Biochemist: The target is DUF170 from Prochlorococcus: MKIIVNGKEKNIEIGNEKALLSSALKLLGYKPKTIVVEVNDLIINSNKWDNQILKEGDKLEIVSIVGGG

The starting nanobody, numbered sequentially along its chain, is: QVQLVESGGGLVQAGGSLRLSCAASGRTSSILFMGWFRQAQGKEREFVATILWRLGRPYYTNSVKGRFTISRDDATNTVYLQMNSLKPEDTAIYYCAAILRGDDHPSLGESGFNYWGQGTQVTVSS

Predicted starting complex, target first:
Amino acid sequence: MKIIVNGKEKNIEIGNEKALLSSALKLLGYKPKTIVVEVNDLIINSNKWDNQILKEGDKLEIVSIVGGG
Amino acid sequence: QVQLVESGGGLVQAGGSLRLSCAASGRTSSILFMGWFRQAQGKEREFVATILWRLGRPYYTNSVKGRFTISRDDATNTVYLQMNSLKPEDTAIYYCAAILRGDDHPSLGESGFNYWGQGTQVTVSS
């Protein structure tokens, strides 16, 4: 499926029936508890990542929160 | 894509307070984080505080927790830093910085912020 991550198109292959946000974050190489995630301009709390279904063309904004210091 | 203008810096005695402001213009609807860094003479620029714009969720470096409060006014696209109980070690140039949606490699470190103001001097005398 094609999604937009931080302004860049990414093609990801999720090998289950549901394209979960948690699975996409793992495939993209992000660690839990190190990021803030927005899907289509809405913040998604980490406790909901296993329930958020991604769709073709979804826009993800992923910001690292552990590099500050 | 955005322009950031800081104000509110100055000279203050230790224990005093200052409030910094940073007004954003341009593509302000794309702001994801807005916040503050500081650079003391002879040191690297360091993170102070930021606010996740949509939720108003603040993040602080440890040395300022309990003394500094970051806030925002969504209507004016302005972020504020209320600095209380100031110490001489808080002396620095304070820079406003922003992360916009679509920015490459965003993070709360200096290299993750792509938009910067010109800075405002804060001097805390003993």

Structural biologist: Every structure and binding effect here is inferred by computation, not measured.

Biochemist: Would a variant with G to Y at position 102 outcompete the starting design?

Structural biologist: No, it would plausibly lose by a wide margin. In CDR3, G102 hydrogen-bonds through its backbone to target E61. With tyrosine, no reliable pose emerges. The loop may need glycine's small size or flexibility, so the starting design remains our template, the best so far.

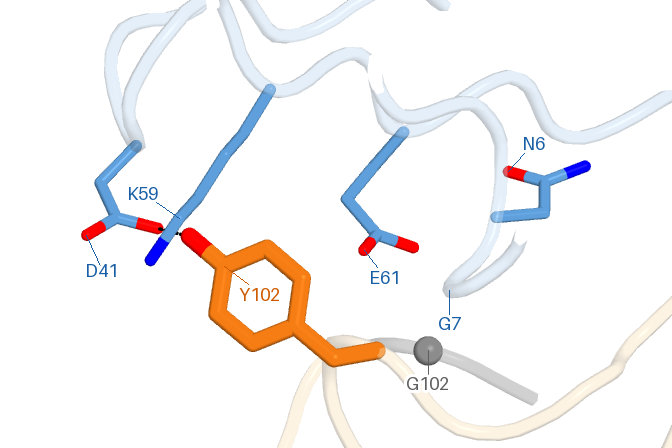
G to Y at 102 near target D41, K59 and E61, with the old side chain gray, the new one orange and target residues blue. Throughout, dashed lines are the polar contacts of just the one model drawn; a bond that most other predictions lack is treated as absent in the text.

Biochemist: Is binding impaired by D to P at position 104?

Structural biologist: No, it is predicted to be preserved. This CDR3 aspartate forms a salt bridge with target K8, whereas proline only grazes target N6. The bridge seems dispensable, but with nothing gained, the template stays.

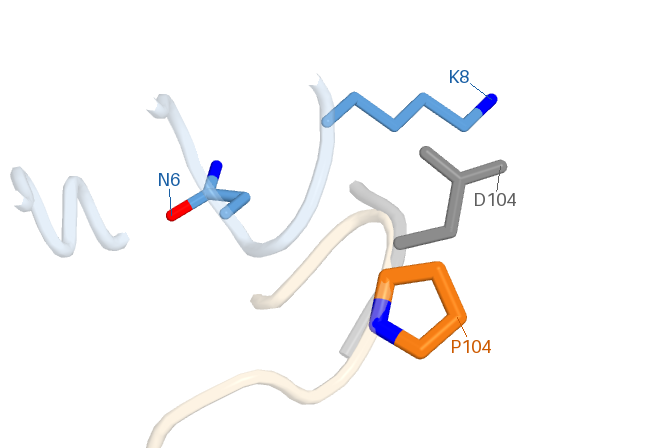
D to P at 104, with target N6 and K8.

Biochemist: Would P to N at position 106 make the binder better?

Structural biologist: Probably not; it looks worse in the prediction. P106, in CDR3, rests against target N6 and V63 and makes a backbone hydrogen bond with target S64. The asparagine variant cannot be placed with confidence, perhaps because proline's ring holds the loop in shape.

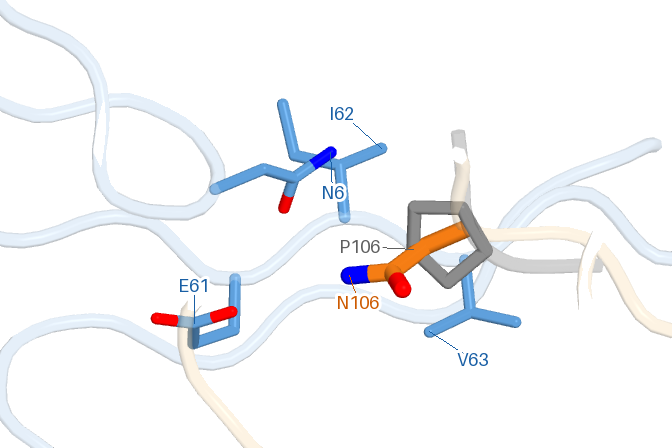
P to N at 106, with target N6 and V63.

Biochemist: Does S to N at position 107 strengthen or weaken the complex?

Structural biologist: It is predicted to strengthen it. Both residues lie against target S64 from this CDR3 position, so the contacts don't explain the gain, though an amide is a reasonable neighbor for a polar serine. This variant becomes the template.

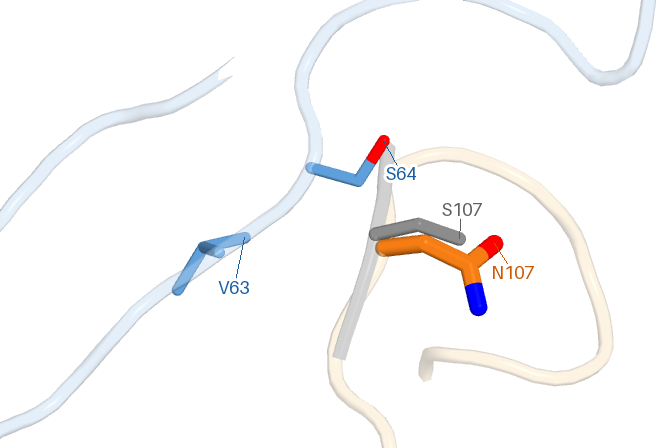
S to N at 107, with target V63 and S64.

Biochemist: Would R to S at position 54, together with N to K at 114, outcompete that template?

Structural biologist: Yes, plausibly by a wide margin. In CDR2, R54 hydrogen-bonds to the backbone of target D41, while serine just brushes target E38 and I43. Binder R101 now also packs against D41, so removing a bulky, like-charged neighbor may let it settle. Position 114, in CDR3, has no lasting target contact either way. Neither change can be credited alone, and both are carried forward.

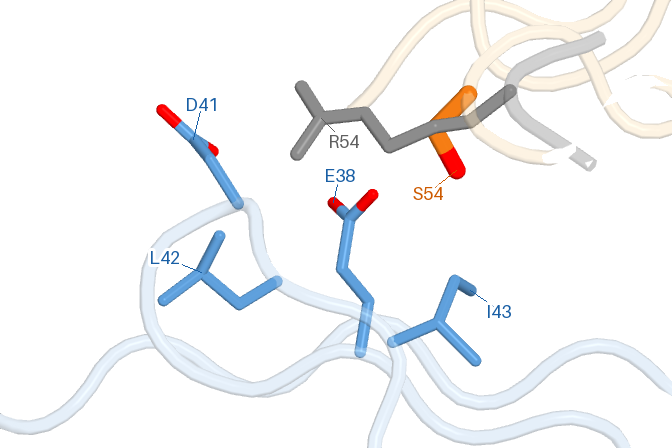
R to S at 54, with target E38, D41 and I43.

Biochemist: Is binding impaired by L to D at position 55?

Structural biologist: Not at all; it is predicted to be enhanced. This CDR2 leucine packs against target I43, which aspartate hardly reaches. However, binder S54 gains a hydrogen bond to target E38, and binder L32 now packs against E38 too. A small rearrangement may more than repay the lost hydrophobic contact. D55 joins the template.

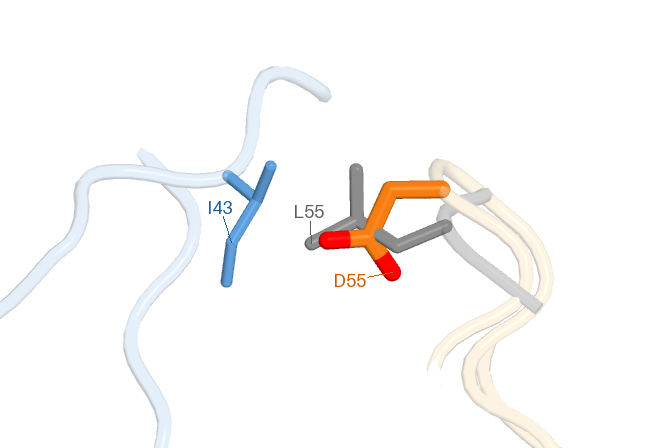
L to D at 55, with target I43.

Biochemist: Would R to W at position 57, with G to Q at 109, make the binder better?

Structural biologist: Probably not; the modelled binding looks worse. In the template, R57 of CDR2 hydrogen-bonds to target N45, while tryptophan finds no steady partner. Position 109, in CDR3, only skims the target's terminal glycines with either residue. The lost bond is a likely cost, but the two changes aren't separated.

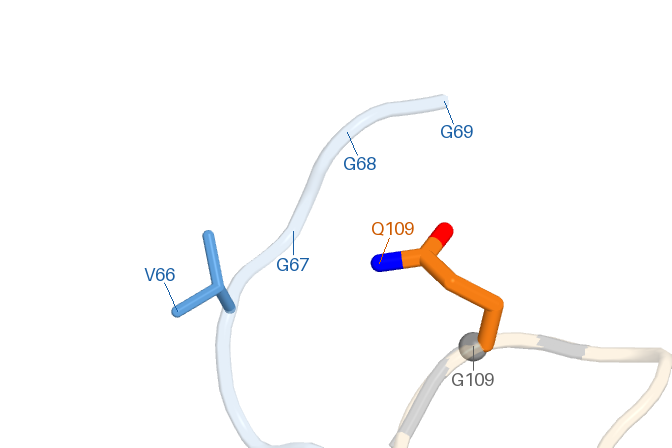
G to Q at 109, with target G67, G68 and G69.

Biochemist: Does F to W at position 33 strengthen or weaken the complex?

Structural biologist: It is predicted to weaken it greatly. F33, in CDR1, sits against target V63. Tryptophan reaches target V36 as well, but binder L32 loses its contact with V63. The larger ring seems to disturb its neighbor's fit on this hydrophobic patch.

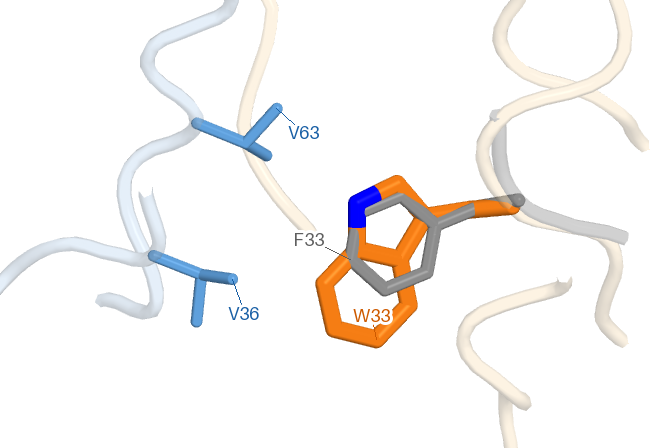
F to W at 33, with target V36 and V63.

Biochemist: Would G to Y at position 102, paired with N to D at 107, outcompete the template?

Structural biologist: No, it would plausibly lose badly. Tyrosine keeps the backbone bond to target E61, packs against target K59 and E61, and hydrogen-bonds to target D41. Aspartate lies against target S64 as asparagine does. These contacts don't explain the loss. Tyrosine is suspect, having fared poorly alone, but the new charge may contribute.

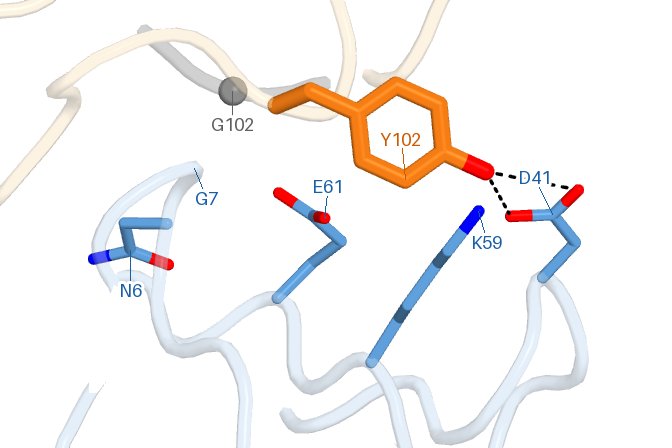
G to Y at 102, with target D41, K59 and E61.

Biochemist: Is binding impaired by L to R at position 108?

Structural biologist: Yes, severely, according to the prediction. L108, in CDR3, makes a backbone hydrogen bond with target S64 and lays its side chain against target I65. Arginine yields no dependable pose, probably because a charged group suits that hydrophobic contact poorly.

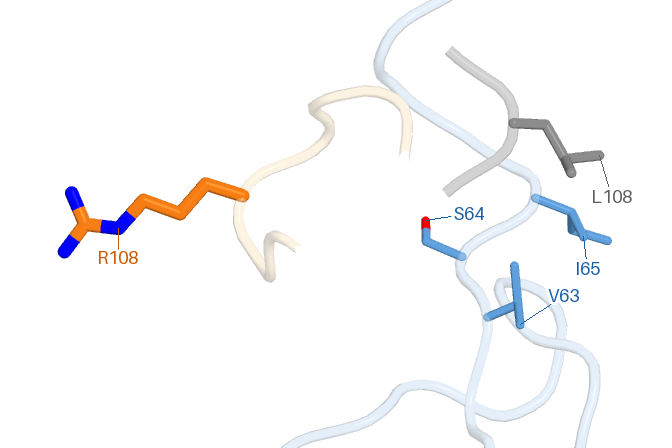
L to R at 108, overlaid on the template's pose, with target S64 and I65.

Biochemist: Would D to T at position 104 make the binder better?

Structural biologist: Probably not; predicted binding looks unchanged. The salt bridge with target K8 dwindles to a glancing contact. Exposed charge pairs often contribute little because water competes for them, which may apply here. The template keeps aspartate.

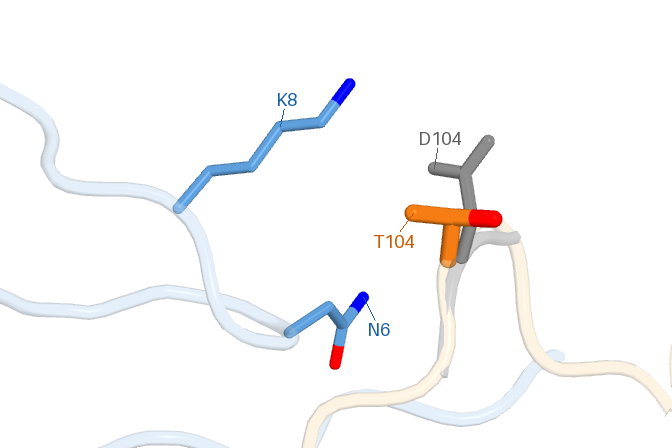
D to T at 104, with target N6 and K8.

Biochemist: Does R to H at position 101 strengthen or weaken the complex?

Structural biologist: It weakens the modelled complex greatly. R101, in CDR3, forms salt bridges with target E38 and D41 and packs against D41 and E61. Histidine hydrogen-bonds to E38 and still meets E61, but the bridges are gone. Shorter and mostly uncharged, it seems a poor match for this acidic cluster.

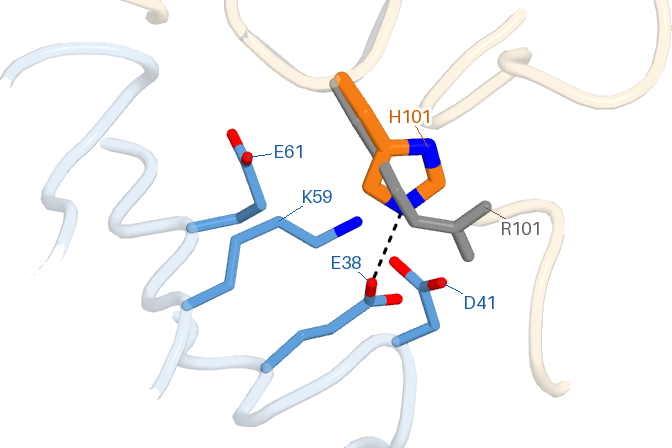
R to H at 101, with target E38, D41 and E61.

Biochemist: Would D to Y at position 103, with G to T at 109, outcompete the template?

Structural biologist: No, it would plausibly lose. At 103, in CDR3, both residues merely graze target N6. Threonine at 109 turns a faint contact with the target's glycine tail into packing against G68. The contacts don't account for the decline, and either change could be responsible.

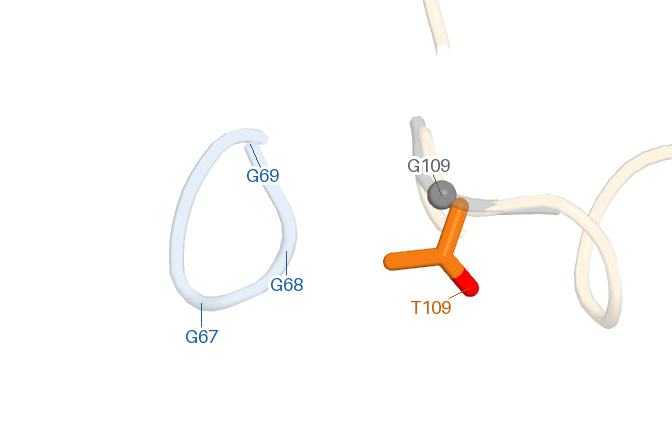
G to T at 109, with target G67, G68 and G69.

Biochemist: Is binding impaired by R to Y at position 57?

Structural biologist: Yes, it is predicted to be impaired. Like tryptophan, tyrosine loses the hydrogen bond to target N45 and makes no stable contact in its place. With this change isolated, the case is stronger that the position needs arginine's long, flexible reach.

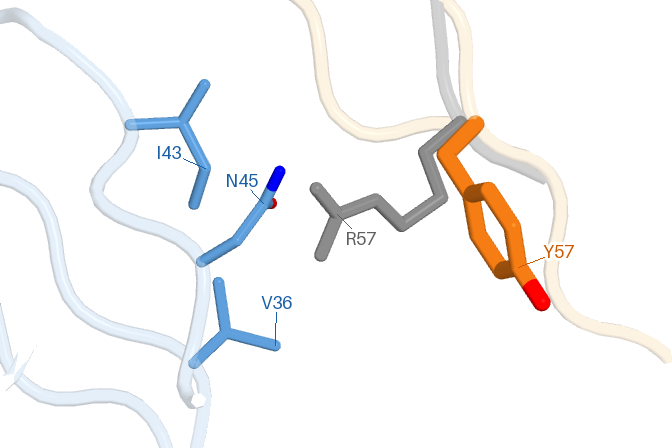
R to Y at 57, with target V36, I43 and N45.

Biochemist: Would D to S at position 104 make the binder better?

Structural biologist: Probably not; it looks unchanged in the prediction. Serine gives up the bridge to target K8 and only brushes target N6. As with proline and threonine, the position appears tolerant, and the template stays.

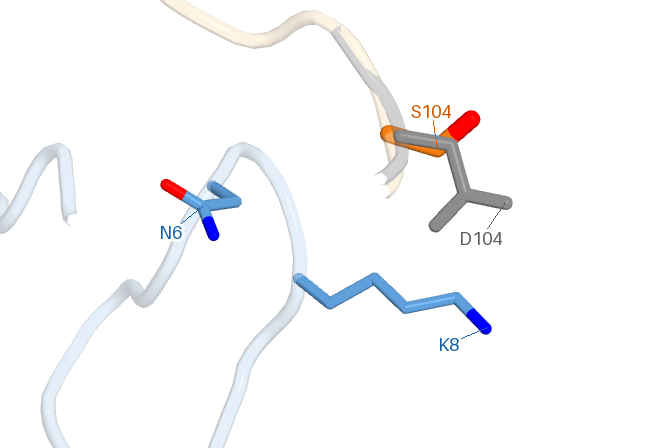
D to S at 104, with target N6 and K8.

Biochemist: Does S to T at position 54, with D to T at 104, strengthen or weaken the complex?

Structural biologist: It is expected to weaken it. T54 keeps the hydrogen bond to target E38 and adds packing against target I43, while T104 loses the bridge to target K8. Since T104 alone is neutral, suspicion falls on T54, whose extra methyl group may crowd the site.

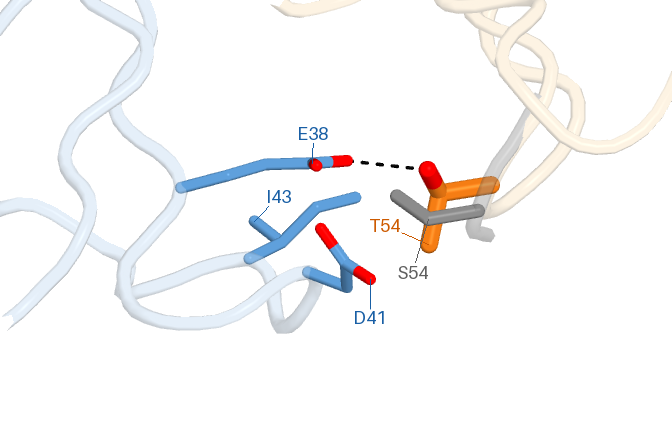
S to T at 54, with target E38, D41 and I43.

Biochemist: Would Y to R at position 59 outcompete the template?

Structural biologist: No, it would plausibly lose. Both residues pack against target I65 from this CDR2 position, and with arginine, binder F33 gains contact with target V36 and binder L108 with target V63. The added contacts don't explain a loss, but an aromatic ring may cover isoleucine better than a charged chain.

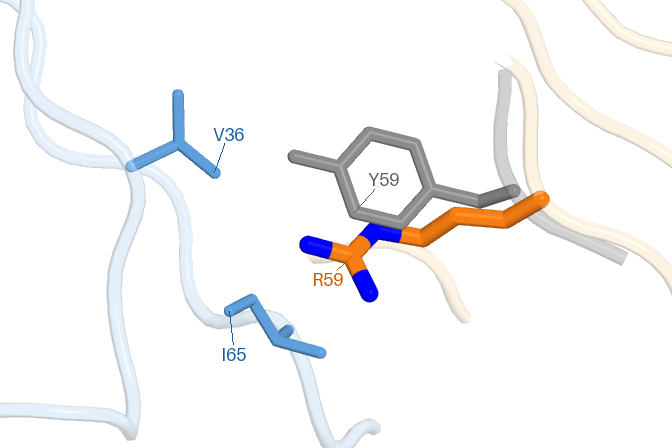
Y to R at 59, with target V36 and I65.

Biochemist: Is binding impaired by P to L at position 106?

Structural biologist: Yes, it is predicted to be heavily impaired. Leucine keeps the packing against target V63 and the backbone bond with target S64, and binder L108 also reaches V63, but the contact with target N6 disappears. With both polar and hydrophobic replacements faring worse, proline's shape and rigidity probably matter.

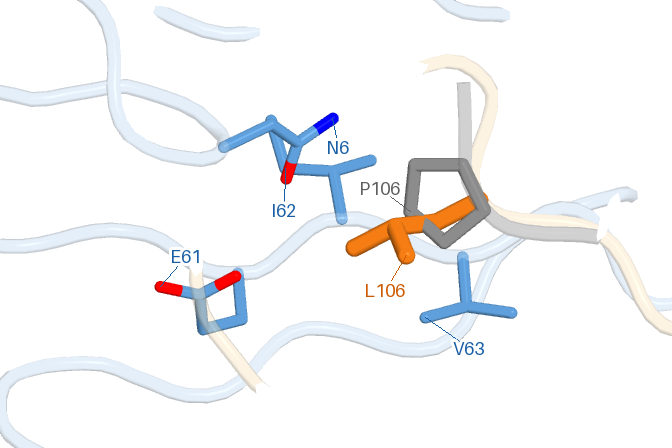
P to L at 106, with target N6 and V63.

Biochemist: Which design is best overall?

Structural biologist: The template carrying R to S at 54, L to D at 55, S to N at 107 and N to K at 114. It is predicted to bind far better than the start, with a confidently modelled interface. Its sequence is: QVQLVESGGGLVQAGGSLRLSCAASGRTSSILFMGWFRQAQGKEREFVATILWSDGRPYYTNSVKGRFTISRDDATNTVYLQMNSLKPEDTAIYYCAAILRGDDHPNLGESGFKYWGQGTQVTVSS

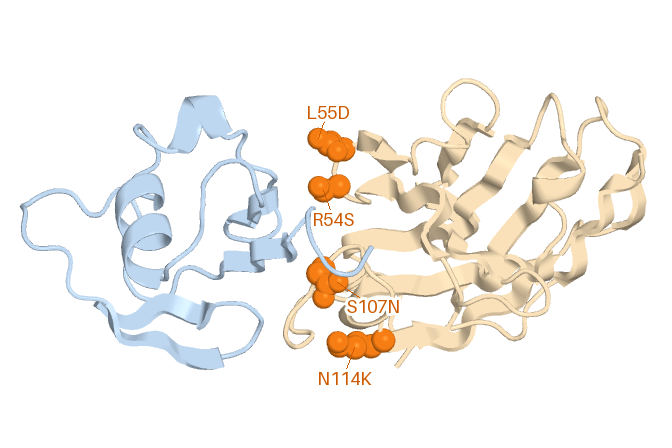
The final complex, with the target pale blue, the binder pale orange and the side chains that differ from the start as orange spheres.

Biochemist: What does this target want from a binder?

Structural biologist: The predictions favor a CDR3 that meets both an acidic cluster and a hydrophobic strand. That means arginine at 101 for target E38 and D41, glycine at 102 beside target E61, and proline at 106 and leucine at 108 to pair with the backbone of target S64 while covering V63 and I65. Asparagine is preferred at 107. Binder L32, F33, L52 and Y59 supply further hydrophobic packing across target V36, I43, V63 and I65.

In CDR2, they favor a small serine at 54 to bond with target E38, aspartate over leucine at 55, and arginine at 57 for target N45. Position 104 is forgiving despite its salt bridge. They disfavor bulkier rings at 33 and 102, aromatics at 57, arginine at 59 or 108, and giving up R101 or P106. Extra contacts alone are a poor guide, since several variants gain them and are still predicted to bind worse.